Designing a minibinder against bacterial phosphoribosylpyrophosphate synthetase

The target was a bacterial phosphoribosylpyrophosphate synthetase.

Target sequence: MEKETLAQTVERLTAAGYTEDYRAEREGLRAVKAGCVHAPEDLFIEEVARFEGASDPDEQAAVFALRCVHGARGTWTVAYGPAIDPLDAEMAQRLRDRRPERQSLEPSSPT

Starting binder, the first template: NNEKKRNYLYQILFILLITDDNEPIELSEEQMSLFSPEGQEEYKKKGGKMTKKEIRELIRKYLKQ

Modelled complex:
Amino acid sequence: MEKETLAQTVERLTAAGYTEDYRAEREGLRAVKAGCVHAPEDLFIEEVARFEGASDPDEQAAVFALRCVHGARGTWTVAYGPAIDPLDAEMAQRLRDRRPERQSLEPSSPT
Amino acid sequence: NNEKKRNYLYQILFILLITDDNEPIELSEEQMSLFSPEGQEEYKKKGGKMTKKEIRELIRKYLKQ
Repeated sequence: MEKETLAQTVERLTAAGYTEDYRAEREGLRAVKAGCVHAPEDLFIEEVARFEGASDPDEQAAVFALRCVHGARGTWTVAYGPAIDPLDAEMAQRLRDRRPERQSLEPSSPT
Repeated sequence: NNEKKRNYLYQILFILLITDDNEPIELSEEQMSLFSPEGQEEYKKKGGKMTKKEIRELIRKYLKQ
């Protein structure tokens, strides 16, 4: 019954070392604290936390825990309800996702 | 001209990204309106819940666009 809120999730991830703050821009994801922009292909998803907005779809959000190719870590928060920003959606699709545990032992290889 | 329909597609794609591989996905009637009648029948056959792989196939095969 008790769920981690979005703010608690960001706080937990910050305490775990995800201290950078990412924001989508036309050219990529800006690392706001460092002041640089990363192509989304240079960012890896390490965790995603999903928030449903039980009775209000406009409150649907996700928090991404991201690592850049140089090792810096940060969070990126995306509202994905009906008014989802196309820029956010496009940037998210371009992120590299090497996190799924089940994927590493797929028996789909033919032998 | 179909801004709302485009946003529903962005929602589905985003849900696919953030949902665990084995977690069933339930689409709304508005989201389902993106698909052909054949696609909507496939969704109903599955009991209104699909895996990520099944949703990806639904998009590939039955998206009205």

All structures and binding effects described here were predicted by computer, and none was measured experimentally.

1. Tyr10Thr and Ile18Leu changed the binder's first helix. Tyr10 had rested on the target's Pro86 and Ala89, and Ile18 on its Val48, Arg50, Ala62, Phe64 and Tyr80. The variant scored far below the template and could not be placed reliably. Threonine offers less surface than tyrosine and leucine branches differently from isoleucine, so either mutation might have spoiled the packing.

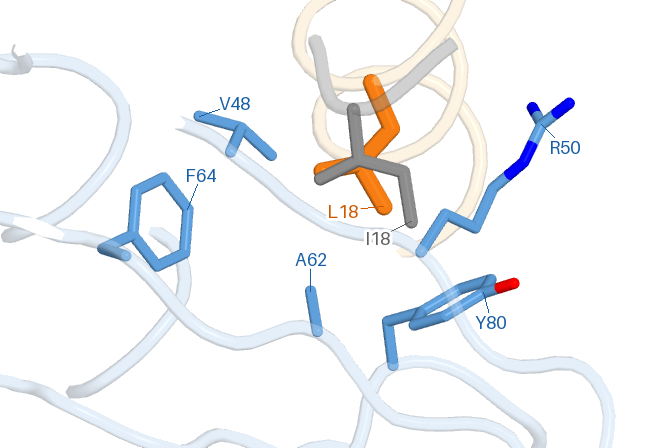
Ile18Leu beside target Val48, Arg50, Ala62, Phe64 and Tyr80, with the old side chain gray, the new one orange and the target's residues blue. The close-ups each come from a single predicted structure, whose polar contacts are dashed; only those that persist from model to model count as bonds in the text.

2. Phe14Gln replaced a first-helix ring that lay against the target's Ala62, Phe64, Val78, Tyr80, Ile84 and Ala92. Predicted binding was greatly reduced, and no dependable arrangement emerged. A polar amide probably suited this hydrophobic patch poorly, since it would give up water with few hydrogen bonds in return.

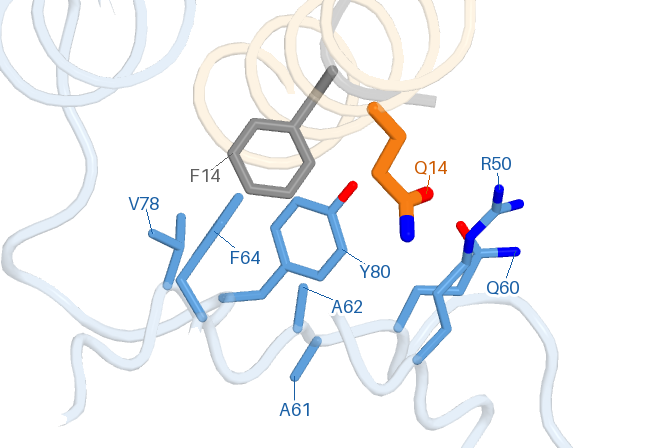
Phe14Gln with target Ala62, Phe64, Val78 and Tyr80.

3. Thr19Leu and Asp21Trp altered the loop after that helix. Thr19 had hydrogen-bonded to the target's Arg50, and Asp21 had packed against its Arg102 and formed a salt bridge there. The pair was predicted to be harmful, leaving the binder's position uncertain. Losing the polar contacts or adding bulk could have been responsible.

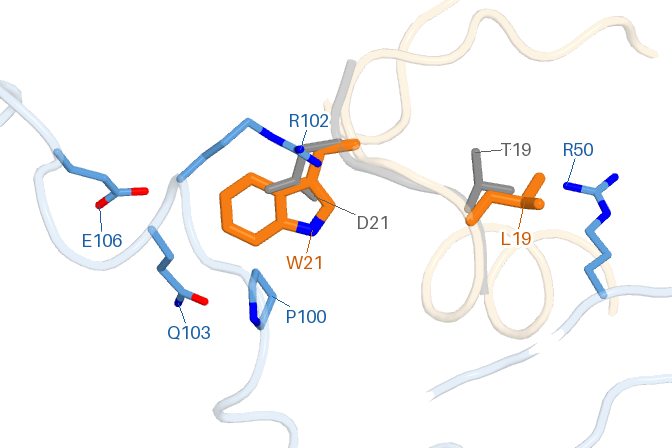
Thr19Leu and Asp21Trp, overlaid on the template's pose, near target Arg50 and Arg102.

4. Ile18Tyr put an aromatic ring where isoleucine had met the target's strand residues Val48, Arg50, Ala62 and Phe64, along with Tyr80. The result was a predicted loss, with no trustworthy pose. Tyrosine may have been too long and flat for a space that accommodated a compact, branched side chain.

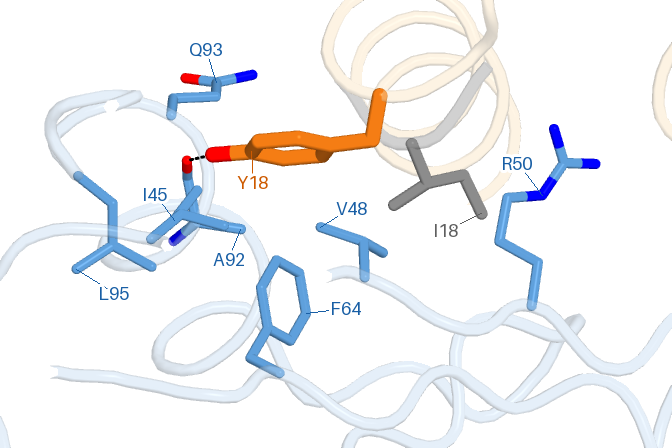
Ile18Tyr with target Ile45, Val48, Arg50 and Phe64.

5. Phe14Tyr added just a hydroxyl to the binder ring lying among the target's Phe64, Val78, Ile84 and their neighbours. This was predicted to destabilize the complex severely, and the binder had no clear placement. The patch likely had neither room nor a hydrogen-bonding partner for the extra oxygen.

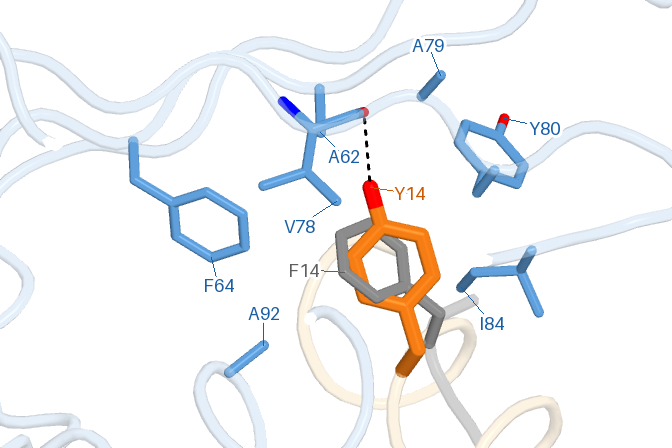
Phe14Tyr among target Ala62, Phe64, Val78, Tyr80, Ile84 and Ala92.

6. Leu17Tyr enlarged a first-helix side chain that touched the target's Phe64 and Ala92. Predicted binding fell sharply. Without a reliable pose the cause stayed uncertain, but a rigid ring with a polar tip may not have fitted between these nonpolar residues.

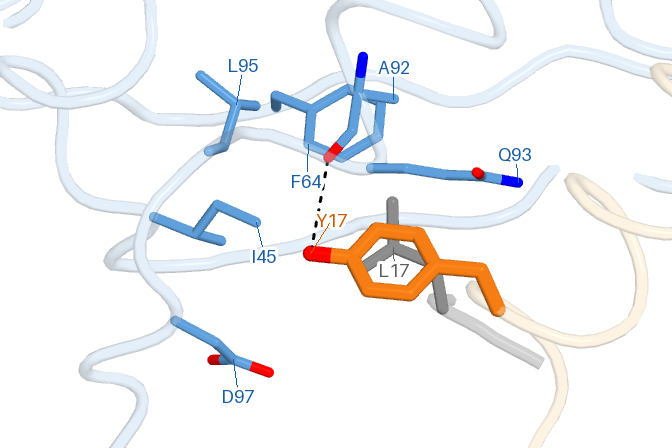
Leu17Tyr near target Ile45, Phe64 and Ala92.

7. Leu13Tyr was paired with Tyr62His. The binder's Leu13, in the first helix, had made a backbone hydrogen bond to the target's Gln93, while its Tyr62, in the fourth, had no lasting target contact. This variant scored below the template and lacked a convincing pose. The old contacts did not explain the drop, and neither mutation could be singled out.

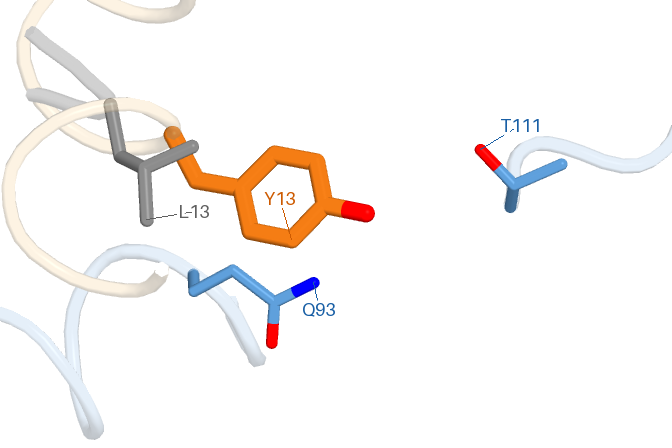
Leu13Tyr near target Gln93 and Thr111.

8. Tyr10Ile and Asp21Ile replaced the binder's ring on target Pro86 and Ala89 and its acid paired with target Arg102. Predicted binding was essentially unchanged, and the template was retained. Ile10 touched only Ala89, while Ile21 lay against Arg102 without a salt bridge. Neither the ring nor the charge seemed indispensable, although opposing effects could have cancelled.

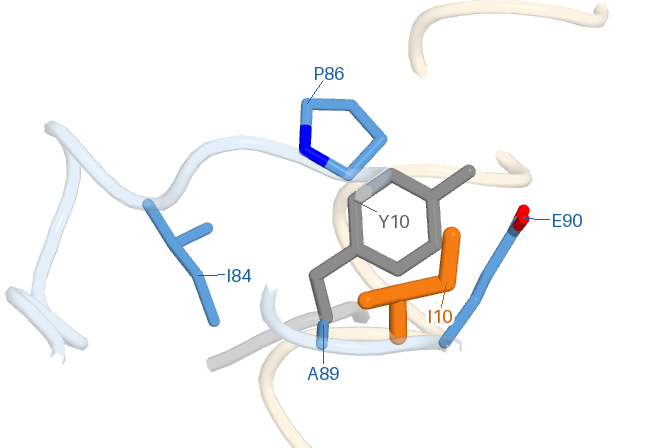
Tyr10Ile with target Ile84, Pro86, Ala89 and Glu90.

9. Ile15Lys and Lys53Glu came together. In the binder's first helix, Ile15 had leaned on the target's Tyr80; in its fourth, Lys53 had made no persistent target contact. Predicted binding was greatly improved, and this variant became the template. Lys15 still packed against Tyr80, Glu53 had no steady target partner, and the binder's Glu23 gained a salt bridge to the target's Arg50. Lysine can lay its carbon chain on a ring while keeping its charge in water, and Glu53 may have acted indirectly, but their contributions could not be separated.

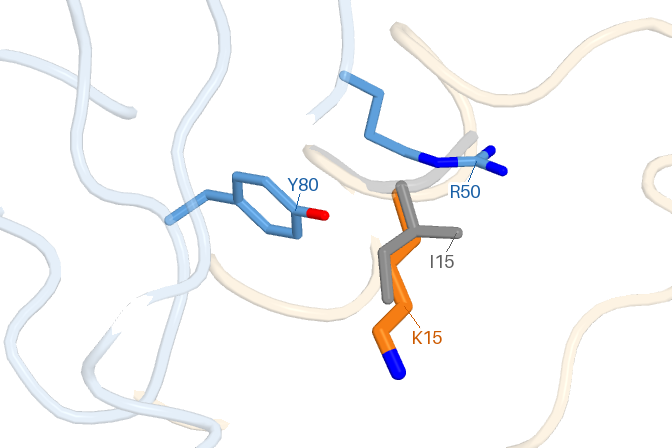
Ile15Lys with target Arg50 and Tyr80.

10. Gln11His changed a first-helix residue that sat against Gly81 in a target loop. A large predicted loss followed. His11 hydrogen-bonded to the target's Gln60 and touched Tyr80, Gly81 and Pro82. Elsewhere, the binder's Tyr10 left target Ile84 and its Asp21 lost the salt bridge to Arg102, though its Lys52 also moved away from that like-charged arginine. The ring may have shifted the binder, winning local contacts at the expense of the overall fit.

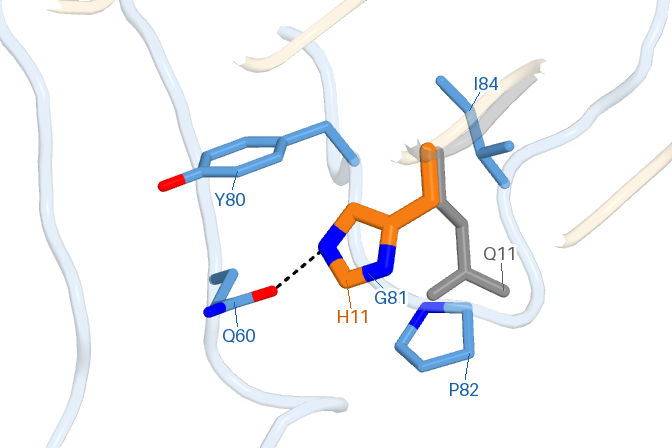
Gln11His with target Gln60, Tyr80, Gly81, Pro82 and Ile84.

11. Asp21Pro removed the binder loop's acid that formed a salt bridge with the target's Arg102. The mutation was predicted to be helpful and was carried into the template. Pro21 packed against Arg102, and the binder's Lys52 no longer sat near that positive charge. Proline may have stiffened the loop in a useful shape while easing repulsion, which would fit the earlier hint that position 21 did not need a charge.

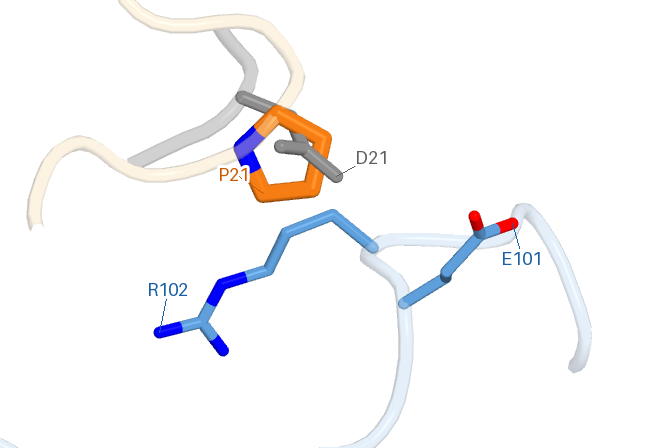
Asp21Pro beside target Glu101 and Arg102.

12. Leu13Tyr returned, now with Thr19Lys. Leu13 had its backbone hydrogen bond to target Gln93, and Thr19 only grazed target Arg50 in this template. Together they scored far below it. Tyr13 preserved the bond, while Lys19 formed a salt bridge with the target's Glu52 but also came close to Arg50. The binder's Lys15, Ile18 and Asp20 lost their respective contacts with target Tyr80, Ala62 and Arg102. Charge repulsion was a plausible cause, though the tyrosine might have contributed.

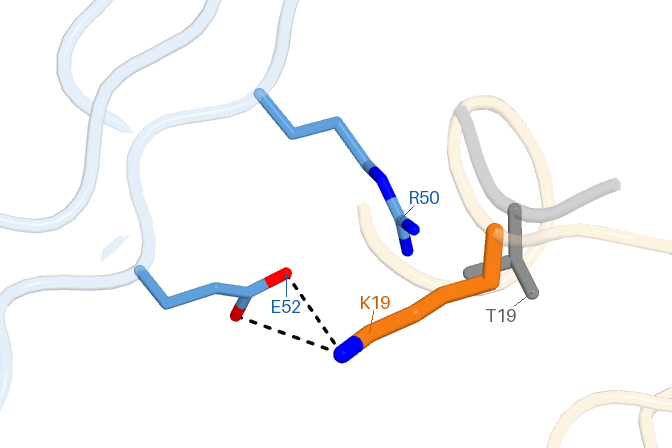
Thr19Lys with target Arg50 and Glu52.

13. Thr19Lys was then made alone, replacing the loop threonine that brushed the target's Arg50. It was predicted to be very harmful. Lys19 again lay near Arg50, this time without a salt bridge. The binder's Leu13 and Leu17 gained packing on target Gln93 and Ile45, but its Asn7 lost a hydrogen bond to the Pro82 backbone, and its Tyr10 parted from Ile84 and Glu90. Lysine alone was thus enough for a large predicted loss, probably because repulsion from Arg50 displaced the helix.

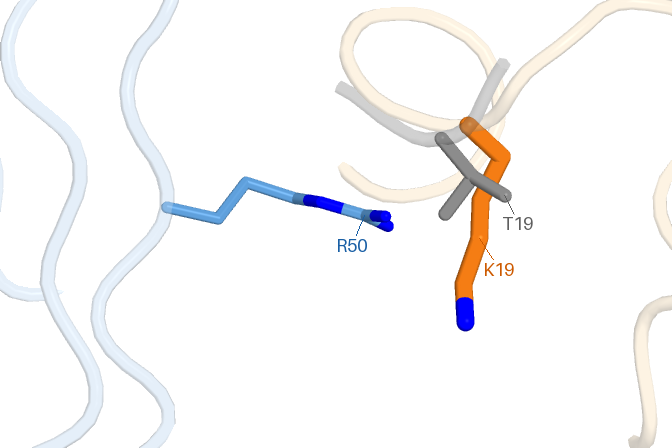
Thr19Lys beside target Arg50.

14. Leu13Asp introduced an acid where the binder's backbone hydrogen-bonded to the target's Gln93. Predicted binding was heavily reduced, and the pose became unreliable. A backbone contact does not readily explain this sensitivity to the side chain; aspartate, a poor helix former, may have weakened the helix itself.

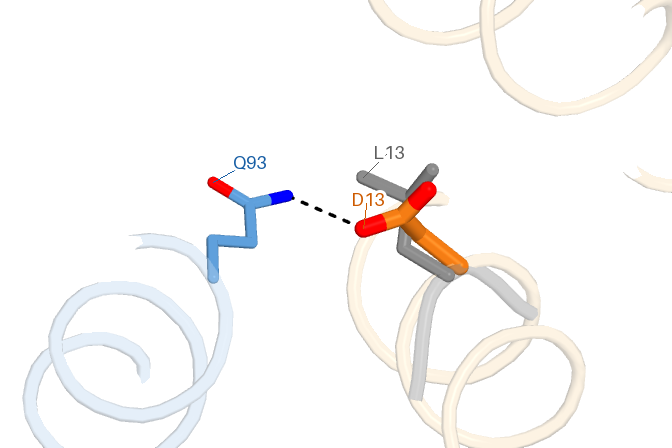
Leu13Asp beside target Gln93.

15. Lys15Glu reversed the charge of the binder residue lying on the target's Tyr80. The variant scored well below the template, a large drop that left no credible pose. Glutamate offers less nonpolar surface to a ring than lysine or isoleucine, and its charge may have been unwelcome on this acid-rich target.

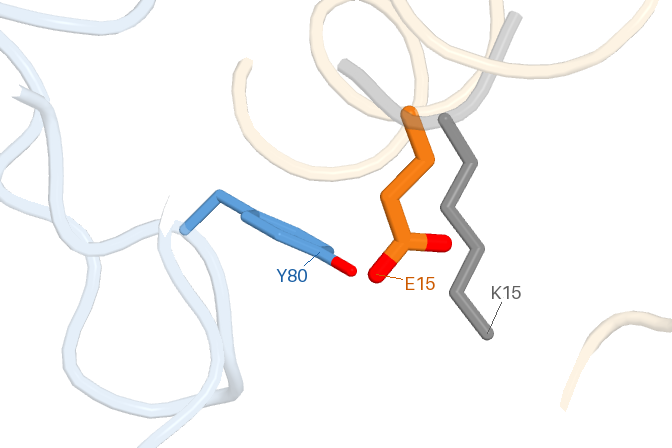
Lys15Glu beside target Tyr80.

16. Ile18Pro changed the end of the binder's first helix, where isoleucine contacted target Val48, Arg50, Ala62, Phe64 and Tyr80. It was predicted to destabilize the complex strongly, and the binder's placement was unresolved. Proline probably filled the site poorly, and its lack of a backbone NH could have distorted the helix.

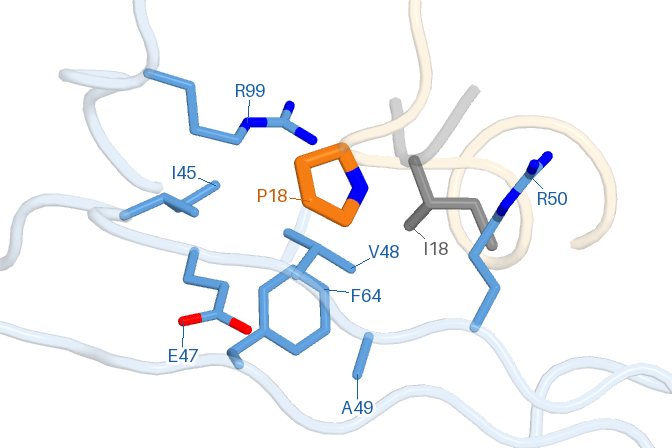
Ile18Pro, overlaid on the template's pose, near target Ile45, Val48, Arg50 and Phe64.

17. Phe14Leu put a smaller side chain in place of the binder ring that touched target Ala62, Phe64, Val78, Tyr80, Ile84 and Ala92. This gave a predicted gain, and the variant became the template. Leu14 touched only Tyr80 and Ile84. The binder's Gln11 and Leu17 gained contacts with target Ile84 and Ile45, while its Asn7, Tyr10 and Lys15 lost theirs with Pro82, Ile84 and Tyr80, respectively. Unlike glutamine or tyrosine, leucine kept the position wholly nonpolar, and its smaller size may have let the helix settle better.

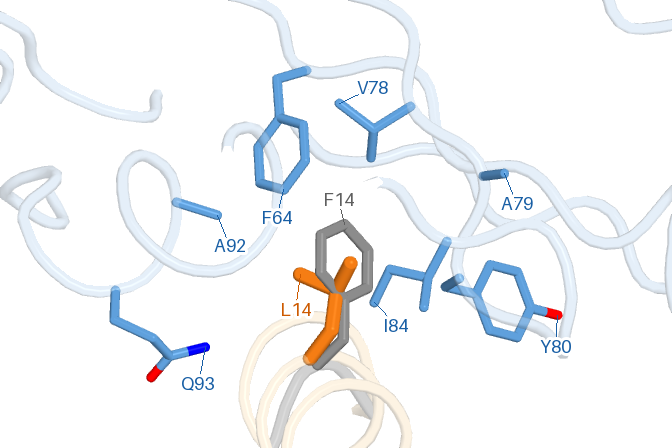
Phe14Leu with target Phe64, Val78, Tyr80, Ile84 and Ala92.

The best design carried Phe14Leu, Ile15Lys, Asp21Pro and Lys53Glu. It scored far above the starting binder and had a confidently predicted interface.

Final sequence: NNEKKRNYLYQILLKLLITDPNEPIELSEEQMSLFSPEGQEEYKKKGGKMTKEEIRELIRKYLKQ

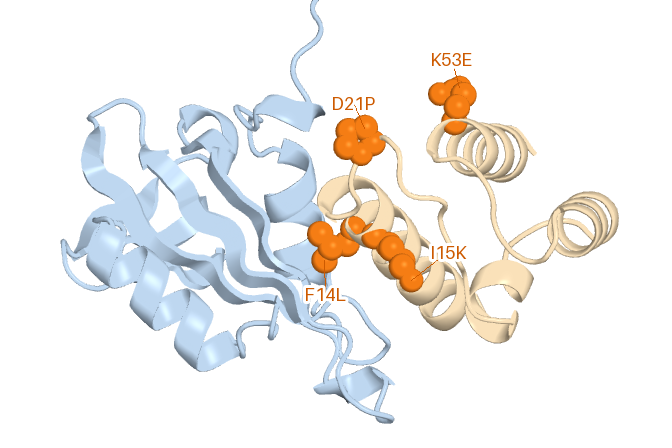
The whole final complex, with the target pale blue, the binder pale orange and side chains that differ from the start as orange spheres.

The predictions favored a helix with compact hydrophobic side chains at its centre: Leu14 against the target's Tyr80 and Ile84, Leu17 against Ile45, Phe64 and Ala92, and Ile18 against Val48, Arg50, Ala62, Phe64 and Tyr80. Around these, the binder's Tyr10 covered target Pro86 and Ala89 and hydrogen-bonded to Glu90, Gln11 met Gly81 and Ile84, and backbone hydrogen bonds linked Leu13 to Gln93 and Leu17 to Arg99.

In the binder's loop, the predictions favored neutral or acidic residues facing the target's arginines: Thr19 and Glu23 at Arg50, and Asp20 and Pro21 at Arg102. Lys15 and Glu53 were favored as a pair, although neither held a steady target contact in the final model.

The predictions argued against tyrosine at binder positions 14, 17 and 18, glutamine at 14, proline at 18, histidine at 11, acids at 13 and 15, and a positive charge at 19. Overall, they favored a well-fitting nonpolar centre with compatible charges around it over added bulk or extra local contacts.